Designing a nanobody against an actinomycete WD40 repeat protein

Our target was a WD40 repeat domain-containing protein from Actinomycetes, possibly a single domain of it: MNGRTMVVAVGADNALHRWDLTTQEPIGAPMTGHTDRIQTLGTATVAGRAIAVTGSDDATTRVWDLASGHQIGDPITGHHLQMVTETAGTPVAVTASEDGIRVWDLTLATR

The starting binder was this nanobody: DVQLVESGGGLVHPGGSLRLSCAASGRTISDYAVGWFRQAPGKDREFVAAIGPRSDFAYYADSVQGRFTISRDNDKNSVYLQMNSLKPEDTAVYYCAANGYFYLSTSRSDYDYWGRGTQVTVSS

Here is the predicted structure of the unmutated complex.
Amino acid sequence: MNGRTMVVAVGADNALHRWDLTTQEPIGAPMTGHTDRIQTLGTATVAGRAIAVTGSDDATTRVWDLASGHQIGDPITGHHLQMVTETAGTPVAVTASEDGIRVWDLTLATR
Amino acid sequence: DVQLVESGGGLVHPGGSLRLSCAASGRTISDYAVGWFRQAPGKDREFVAAIGPRSDFAYYADSVQGRFTISRDNDKNSVYLQMNSLKPEDTAVYYCAANGYFYLSTSRSDYDYWGRGTQVTVSS
Repeated sequence: MNGRTMVVAVGADNALHRWDLTTQEPIGAPMTGHTDRIQTLGTATVAGRAIAVTGSDDATTRVWDLASGHQIGDPITGHHLQMVTETAGTPVAVTASEDGIRVWDLTLATR
Repeated sequence: DVQLVESGGGLVHPGGSLRLSCAASGRTISDYAVGWFRQAPGKDREFVAAIGPRSDFAYYADSVQGRFTISRDNDKNSVYLQMNSLKPEDTAVYYCAANGYFYLSTSRSDYDYWGRGTQVTVSS
């Protein structure tokens, strides 16, 4: 715990926004990349690293480093984010497509 | 590339148990998501169960949930499918499959490496 309480929210600008709950001020710039409405947001901590996962009507799922505000890796295309959860101690993202589901190990996807 | 060999199939009566093994060579299986698929005569391969890379996270088809257990033994470079309370509708050739991605999948098209299969027959 780094002594900062952060709130993460989706804006009408198709971006992810971070706020410091104590000061009620924005943390950095909006995290941009999505070109349409963000429908699903989940968060997790991976090895002390706070991340967000977003699913959008632009048909992508994106992973974000909440400390830097940068996207991690390339967008995942053709899949719809269903949830971010933890199972057996492993943080995972669950996505769906026409062919089935994929369960993404976030400890690997954030490297 | 990883090579996969299934074993442990056979003939059992309904209600019986079998354990299938998927032995890997060429690469370390723990770096892969591993799935089991099965194909009954005249049907497409269908998803049975999968286990994620480097983890114990597993996902099961509804038809086998509570009866089958997938597990990993990294010392033997192997993945297992314990099949309990077997039914005639479980009769099929069972295939082990692997992918090198960061996810497990229920779709057979997401798997790049396949074994040749092992026959499981459940009959009275």

The site centred on a target strand running from G100 to D105. Around it lay the target's strand residues T87, T90 and V92, helical L108 and A109, and loop residues D99 and R111. The nanobody's CDR3 loop formed backbone hydrogen bonds along the central strand, while CDR2 rested alongside. Numbering is sequential along each chain and follows no antibody scheme.

All structures and all gains or losses in binding came from computation, and none was checked by experiment. At each step, a script made substitutions in the best nanobody so far, the parent sequence.

1. We began with F57L+S107R. In CDR2, F57 rested against the target's T87 and V103, and in CDR3, S107 met target D99. The pair was expected to hurt binding and was dropped. The variant could not be placed reliably, but leucine may have covered less surface than the ring, or arginine may have been too bulky despite the nearby negative charge.

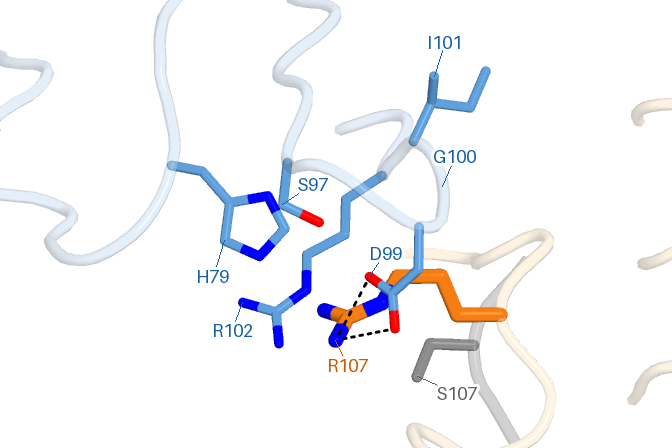
S107R is shown near target D99, with the old side chain gray, the new one orange and target residues blue. Each close-up shows one of several predicted models, with close polar atoms joined by dashes; the text counts only contacts that most of the models share.

2. Next came F102L+Y103Q in CDR3. F102 shared a backbone hydrogen bond with target D105 and touched target L108 and A109, while Y103 lay against target R102 and W104. This was a far poorer predicted binder, with no dependable geometry, and the parent sequence stayed. Glutamine may have lacked the flat face that suits packing against arginine and tryptophan, though either substitution could have contributed.

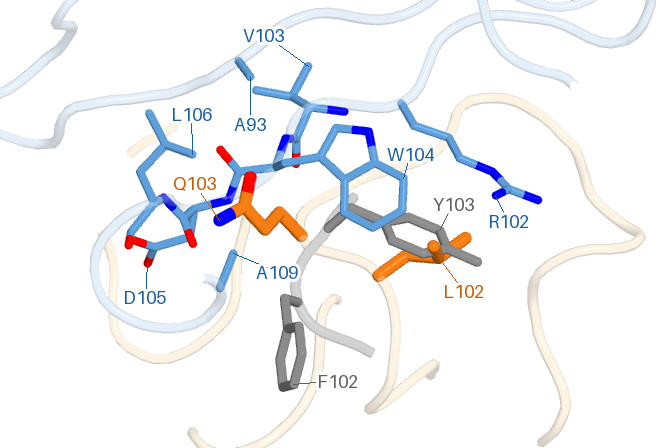
F102L+Y103Q is overlaid on the parent pose near target R102, W104 and A109.

3. R54L+Y103G+D110S involved both loops. R54 touched target L108 near the like-charged R111, Y103 met target R102 and W104, and D110 formed a salt bridge with that same R102. The combination was expected to hurt greatly and was discarded. Its placement was uncertain, but removing both partners of target R102 plausibly outweighed any relief of charge repulsion.

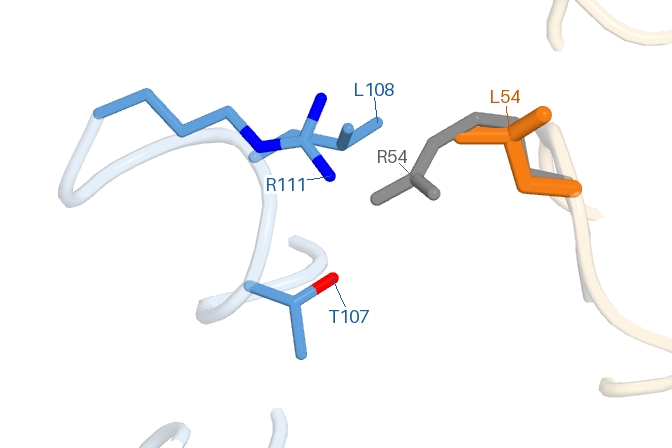
R54L is overlaid on the parent pose beside target T107, L108 and R111.

4. In Y101G+F102K, Y101 had no consistent target contact, whereas F102 met the target's D105, L108 and A109. The result was a better predicted binder and became the parent sequence. K102 kept the backbone bond to D105 and the contact with L108, though not A109, and G101 found no steady partner. Lysine's hydrocarbon stem may have partly replaced the ring, but these contacts did not explain the gain.

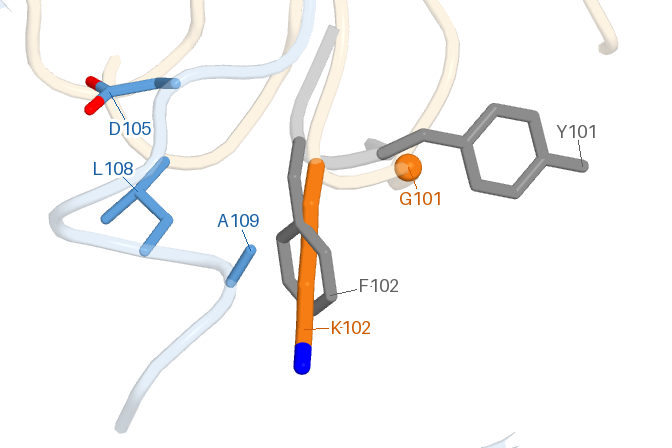
Y101G+F102K appears with target D105, L108 and A109.

5. L104Q+S105V altered the middle of CDR3. L104 both packed against target V103 and hydrogen-bonded to it backbone to backbone, while S105 grazed target I101 and R102. A much poorer predicted binder resulted, lacking a reliable pose, and it was set aside. Polar glutamine probably suited the target's valine less well than leucine did, and a branched residue at 105 may have crowded the strand.

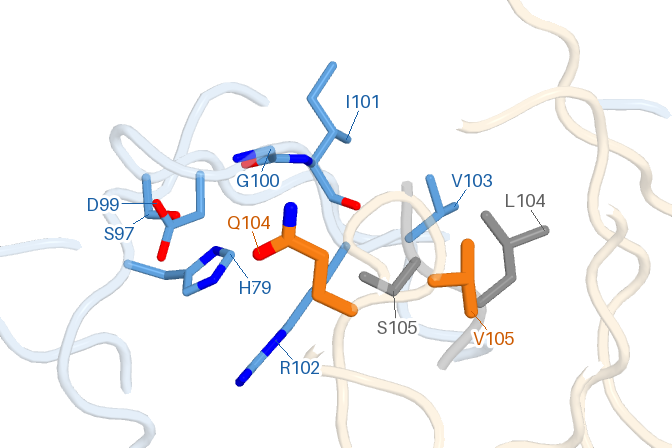
L104Q+S105V is overlaid on the parent pose along target I101, R102 and V103.

6. This step combined P53D+F57Y+Y103F. P53 had leaned on target L108, F57 on target T87 and V103, and Y103 on target R102 and W104. Together the substitutions were expected to hurt, so none was kept. Both new rings retained their partners, but D53 only brushed L108, and the binder's R54 no longer sat near target R111. A carboxylate beside leucine, or an added hydroxyl at 57, may have been costly to shield from water.

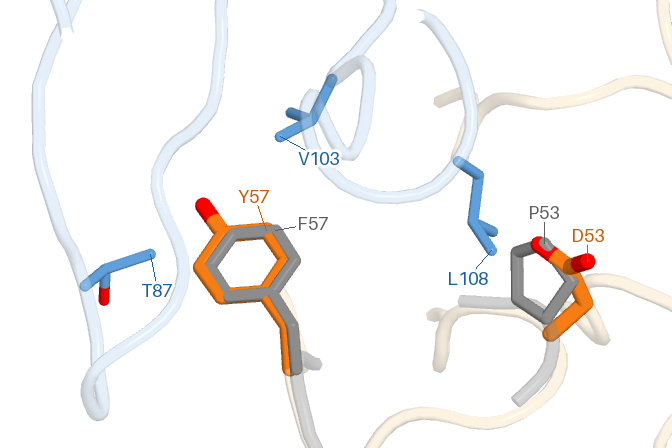
P53D+F57Y is shown with target T87, V103 and L108.

7. S107F+D110A replaced the serine beside target D99 and the aspartate paired with target R102. The variant was a far poorer predicted binder and was not retained. No trustworthy complex emerged. Alanine could not form the salt bridge, which was one likely cost, and a large nonpolar ring may have been a poor neighbour for D99.

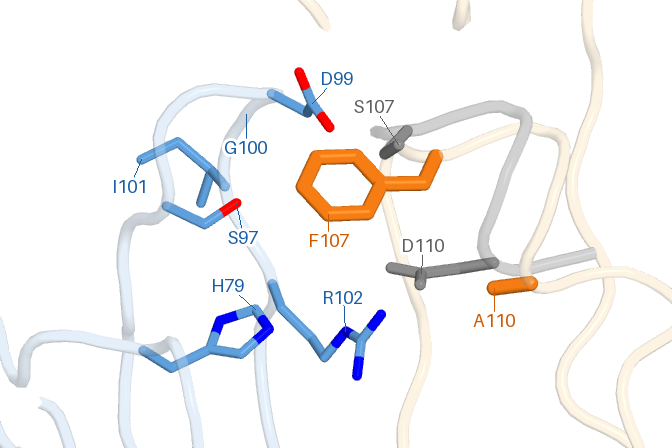
S107F+D110A is shown near target D99 and R102.

8. P53S+Y103F revisited the proline against target L108 and the tyrosine against target R102 and W104. This pair was expected to help and was carried forward. S53 made only glancing contact with L108, and F103 kept both partners, so the source of the gain was unclear. Because step 6 also contained Y103F, its poorer prediction pointed to aspartate at 53, tyrosine at 57, or both.

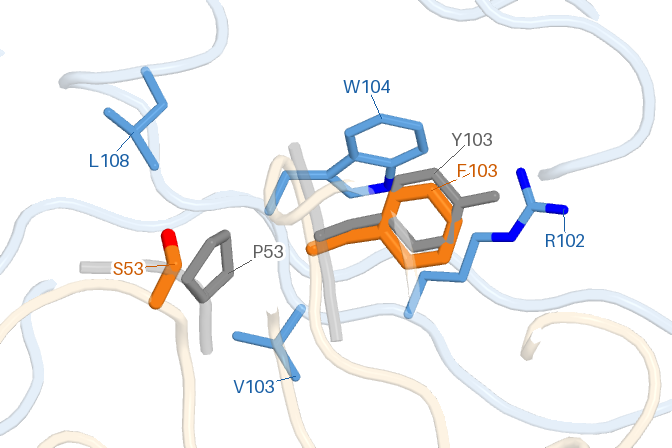
P53S+Y103F appears beside target R102, W104 and L108.

9. Then came G101A+K102F+F103Y. In the current parent, G101 skimmed target L108, K102 touched target W104 and bonded to the backbone of target D105, and F103 met target R102 and W104. The variant was a poorer predicted binder, leaving the parent unchanged. F102 added contacts with target L108 and A109, Y103 kept its partners, and A101 had no steady contact. More contact thus did not ensure a better prediction, perhaps because the loop benefited from glycine's flexibility.

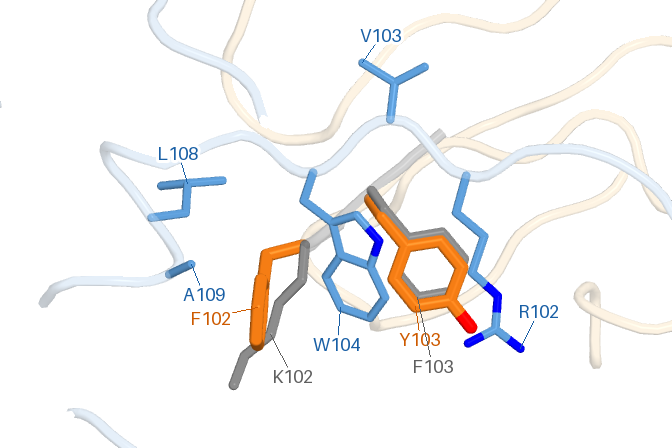
K102F+F103Y is shown with target R102, W104, L108 and A109.

10. R54N+L104H followed. By now R54 lay against the target's D105, T107 and L108, hydrogen-bonding to T107, while L104 still paired with target V103. These substitutions were expected to hurt severely and were rejected. The binding arrangement was unresolved, but asparagine may have lacked arginine's reach, and histidine put a more polar group against a hydrophobic spot.

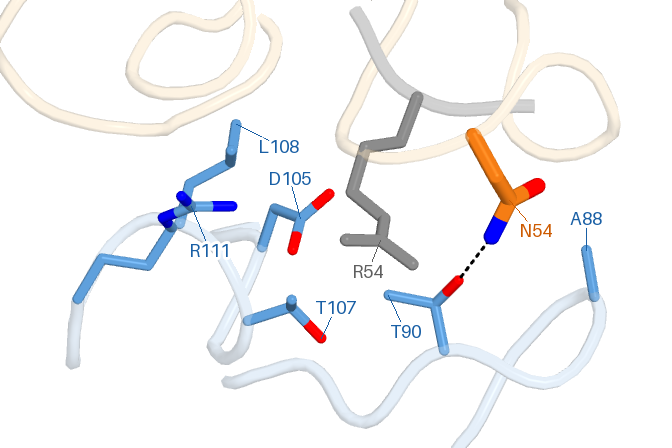
R54N is shown near target D105, T107, L108 and R111.

11. In F57I+A58T+F103Y, F57 had covered target T87 and V103, A58 had no regular partner, and F103 met target R102 and W104. This gave a better predicted binder, which became the parent sequence. I57 now touched the target's T87, T90, V92 and D105, T58 remained without steady contact, and Y103 kept its neighbours. Elsewhere, binder S55 gained a hydrogen bond to target D105, and K102 regained target L108. Branched isoleucine may have let CDR2 settle more snugly, although its effect was not isolated.

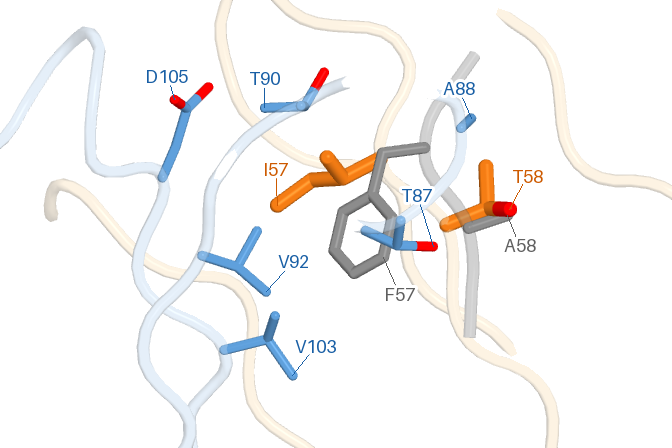
F57I+A58T appears with target T87, T90, V92 and D105.

12. S53G+D110W changed a serine lightly touching target D105 and L108, along with the salt-bridge partner of target R102. The outcome was a much poorer predicted binder, which could not be positioned with confidence and was dropped. As with serine and alanine at 110, the missing negative charge was a plausible cause, though glycine might also have loosened CDR2.

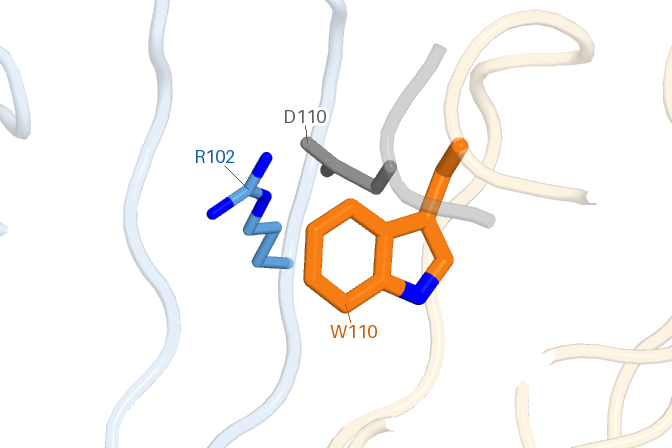
D110W is shown with target R102.

13. I57V+S105Q shortened one side chain and lengthened another. I57 sat among the target's T87, T90, V92 and D105, and S105 now hydrogen-bonded to the backbone of target I101. The pair was expected to hurt greatly, and the parent stood. The new contacts were uncertain, but valine may have underfilled its patch, or glutamine may have found too little room beside the strand.

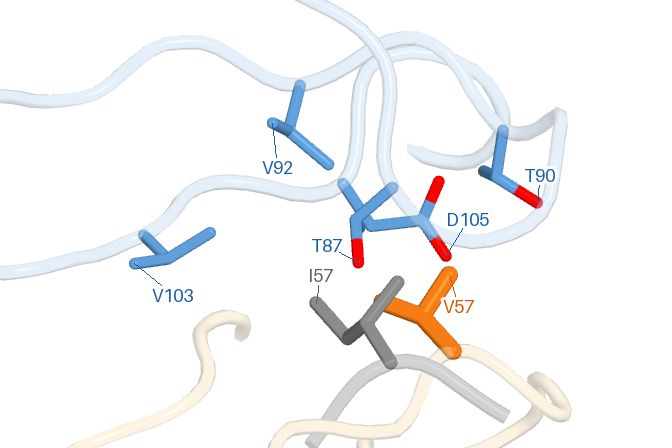
I57V is shown among target T87, T90, V92 and D105.

14. With N99L+S107T, the binder's N99 had no persistent target contact, while S107 rested against the target's D99. The substitutions were expected to help, and both entered the parent sequence. T107 hydrogen-bonded to the backbone of D99, L99 still had no steady partner, and binder S105 lost its bond to target I101. Threonine's branch may have oriented its hydroxyl favourably, although an indirect effect of L99 on the loop was also possible.

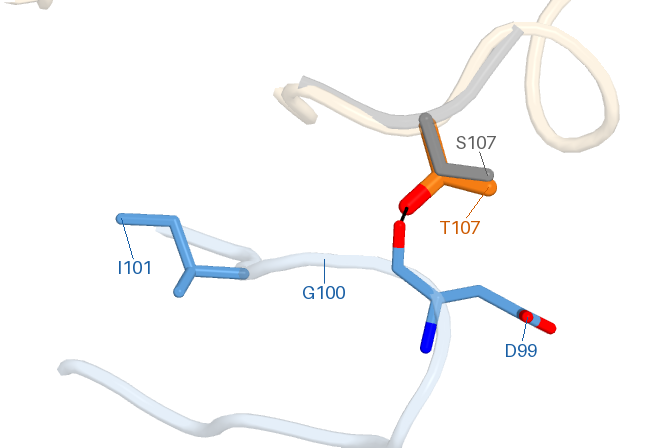
S107T appears beside target D99, G100 and I101.

15. Next was S53Y+L104R+T106I. S53 grazed target D105 and L108, L104 paired with target V103, and T106 lay against target I101, bonding to its backbone through both main chain and side chain. This was a far poorer predicted binder and was discarded. No pose was dependable, but likely costs included a charge beside V103 and the loss of threonine's hydroxyl.

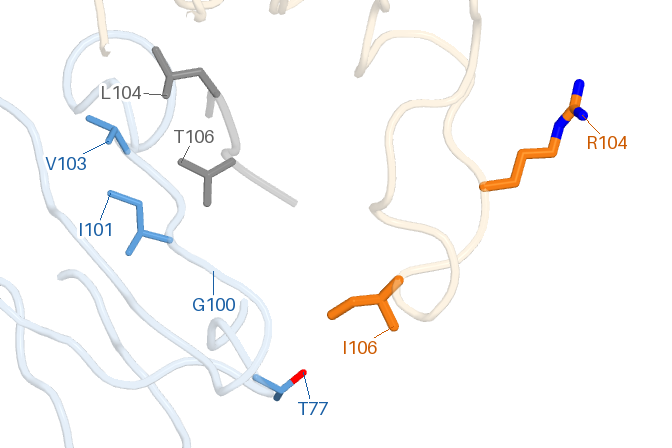
L104R+T106I is overlaid on the parent pose near target I101 and V103.

16. S55N+S105I+T107V replaced small hydroxyl-bearing residues. S55 hydrogen-bonded to target D105, S105 brushed target I101 and R102, and T107 bonded to the backbone of target D99. The set was expected to hurt substantially and was not adopted. Its geometry remained unclear. Valine matched threonine's shape without its hydroxyl, so lost hydrogen bonding may have mattered, as may the added bulk at 55 and 105.

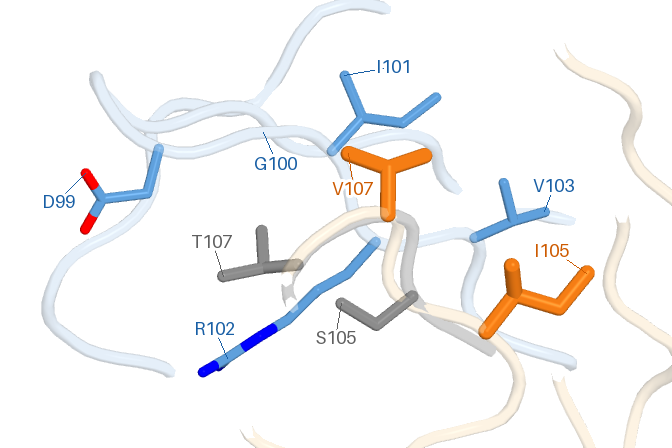
S105I+T107V is overlaid on the parent pose beside target D99, I101 and R102.

17. I57Y+Y103E+S105T altered the isoleucine against target T87, T90, V92 and D105, the ring against target R102 and W104, and the serine skimming target I101 and R102. It produced a much poorer predicted binder with no settled placement, so the parent remained. Glutamate could in principle have attracted R102, but probably could not replace the ring's packing. Tyrosine at 57 had also featured in the poorer prediction at step 6.

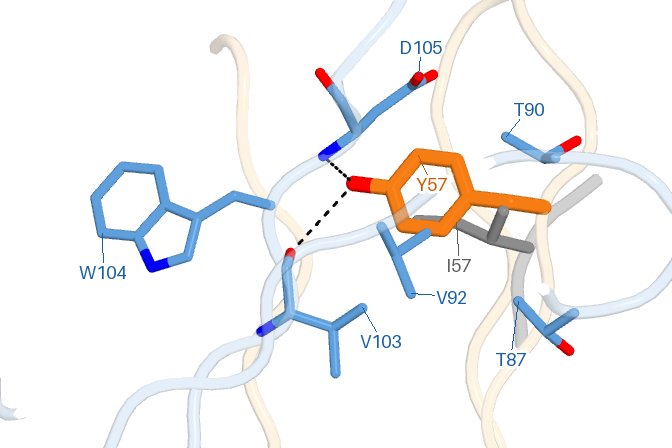
I57Y is shown near target T87, T90, V92 and D105.

18. Y103E+T106Q changed the tyrosine against target R102 and W104 and the threonine bonded to target I101. The pair was expected to hurt greatly and was left out. No reliable complex was obtained. Losing the aromatic face was again a likely cause, and glutamine may have been too long to reproduce threonine's close hydrogen bond.

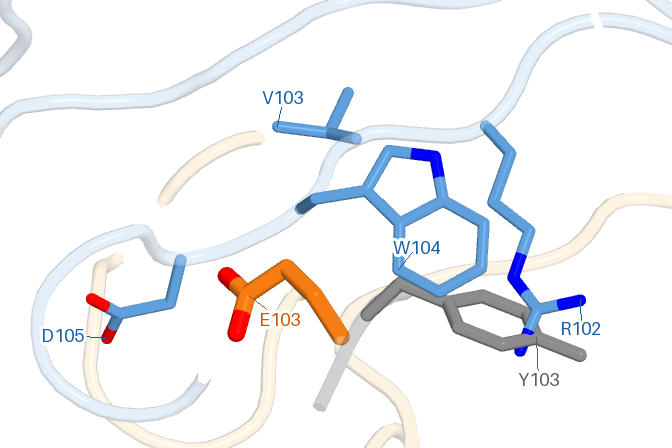
Y103E is shown beside target R102 and W104.

The best design overall came from step 14: DVQLVESGGGLVHPGGSLRLSCAASGRTISDYAVGWFRQAPGKDREFVAAIGSRSDITYYADSVQGRFTISRDNDKNSVYLQMNSLKPEDTAVYYCAALGGKYLSTTRSDYDYWGRGTQVTVSS

It carried P53S+F57I+A58T+N99L+Y101G+F102K+S107T, with position 103 back at its original tyrosine. It was a far better predicted binder than the starting nanobody, and its interface was modelled with confidence.

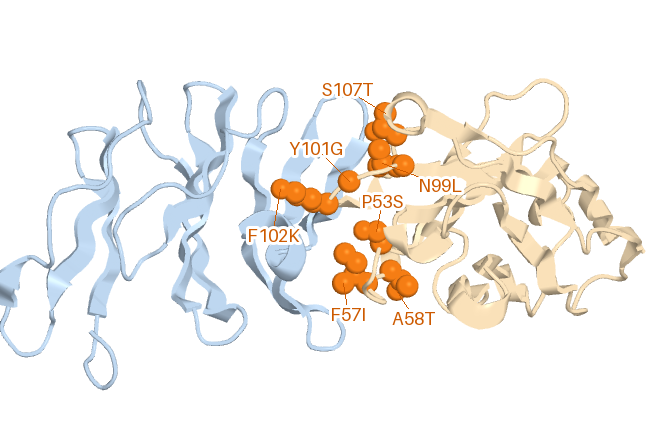
The whole final complex shows the target in pale blue and the binder in pale orange, with side chains that differ from the start as orange spheres.

So what did this target want from a binder? Substitutions always came in groups, so preferences at single positions remained inferences. The predictions favoured a CDR3 whose backbone at 102, 104 and 106 paired with the target's D105, V103 and I101. Along that loop, they favoured tyrosine or phenylalanine at 103 against target R102 and W104, leucine at 104 against target V103, threonines at 106 and 107 bonding to the target backbone, and aspartate at 110 opposite target R102. Lysine served at 102 when accompanied by glycine at 101. In CDR2, the preferred design placed isoleucine at 57 among target T87, T90 and V92, serine at 55 by target D105, and the never-varied Y59 against target I101.

The predictions disfavoured every combination that removed the ring at 103, put a polar or charged residue at 104, enlarged serine 105, replaced threonine 106, lost the hydroxyl at 107 or neutralised 110.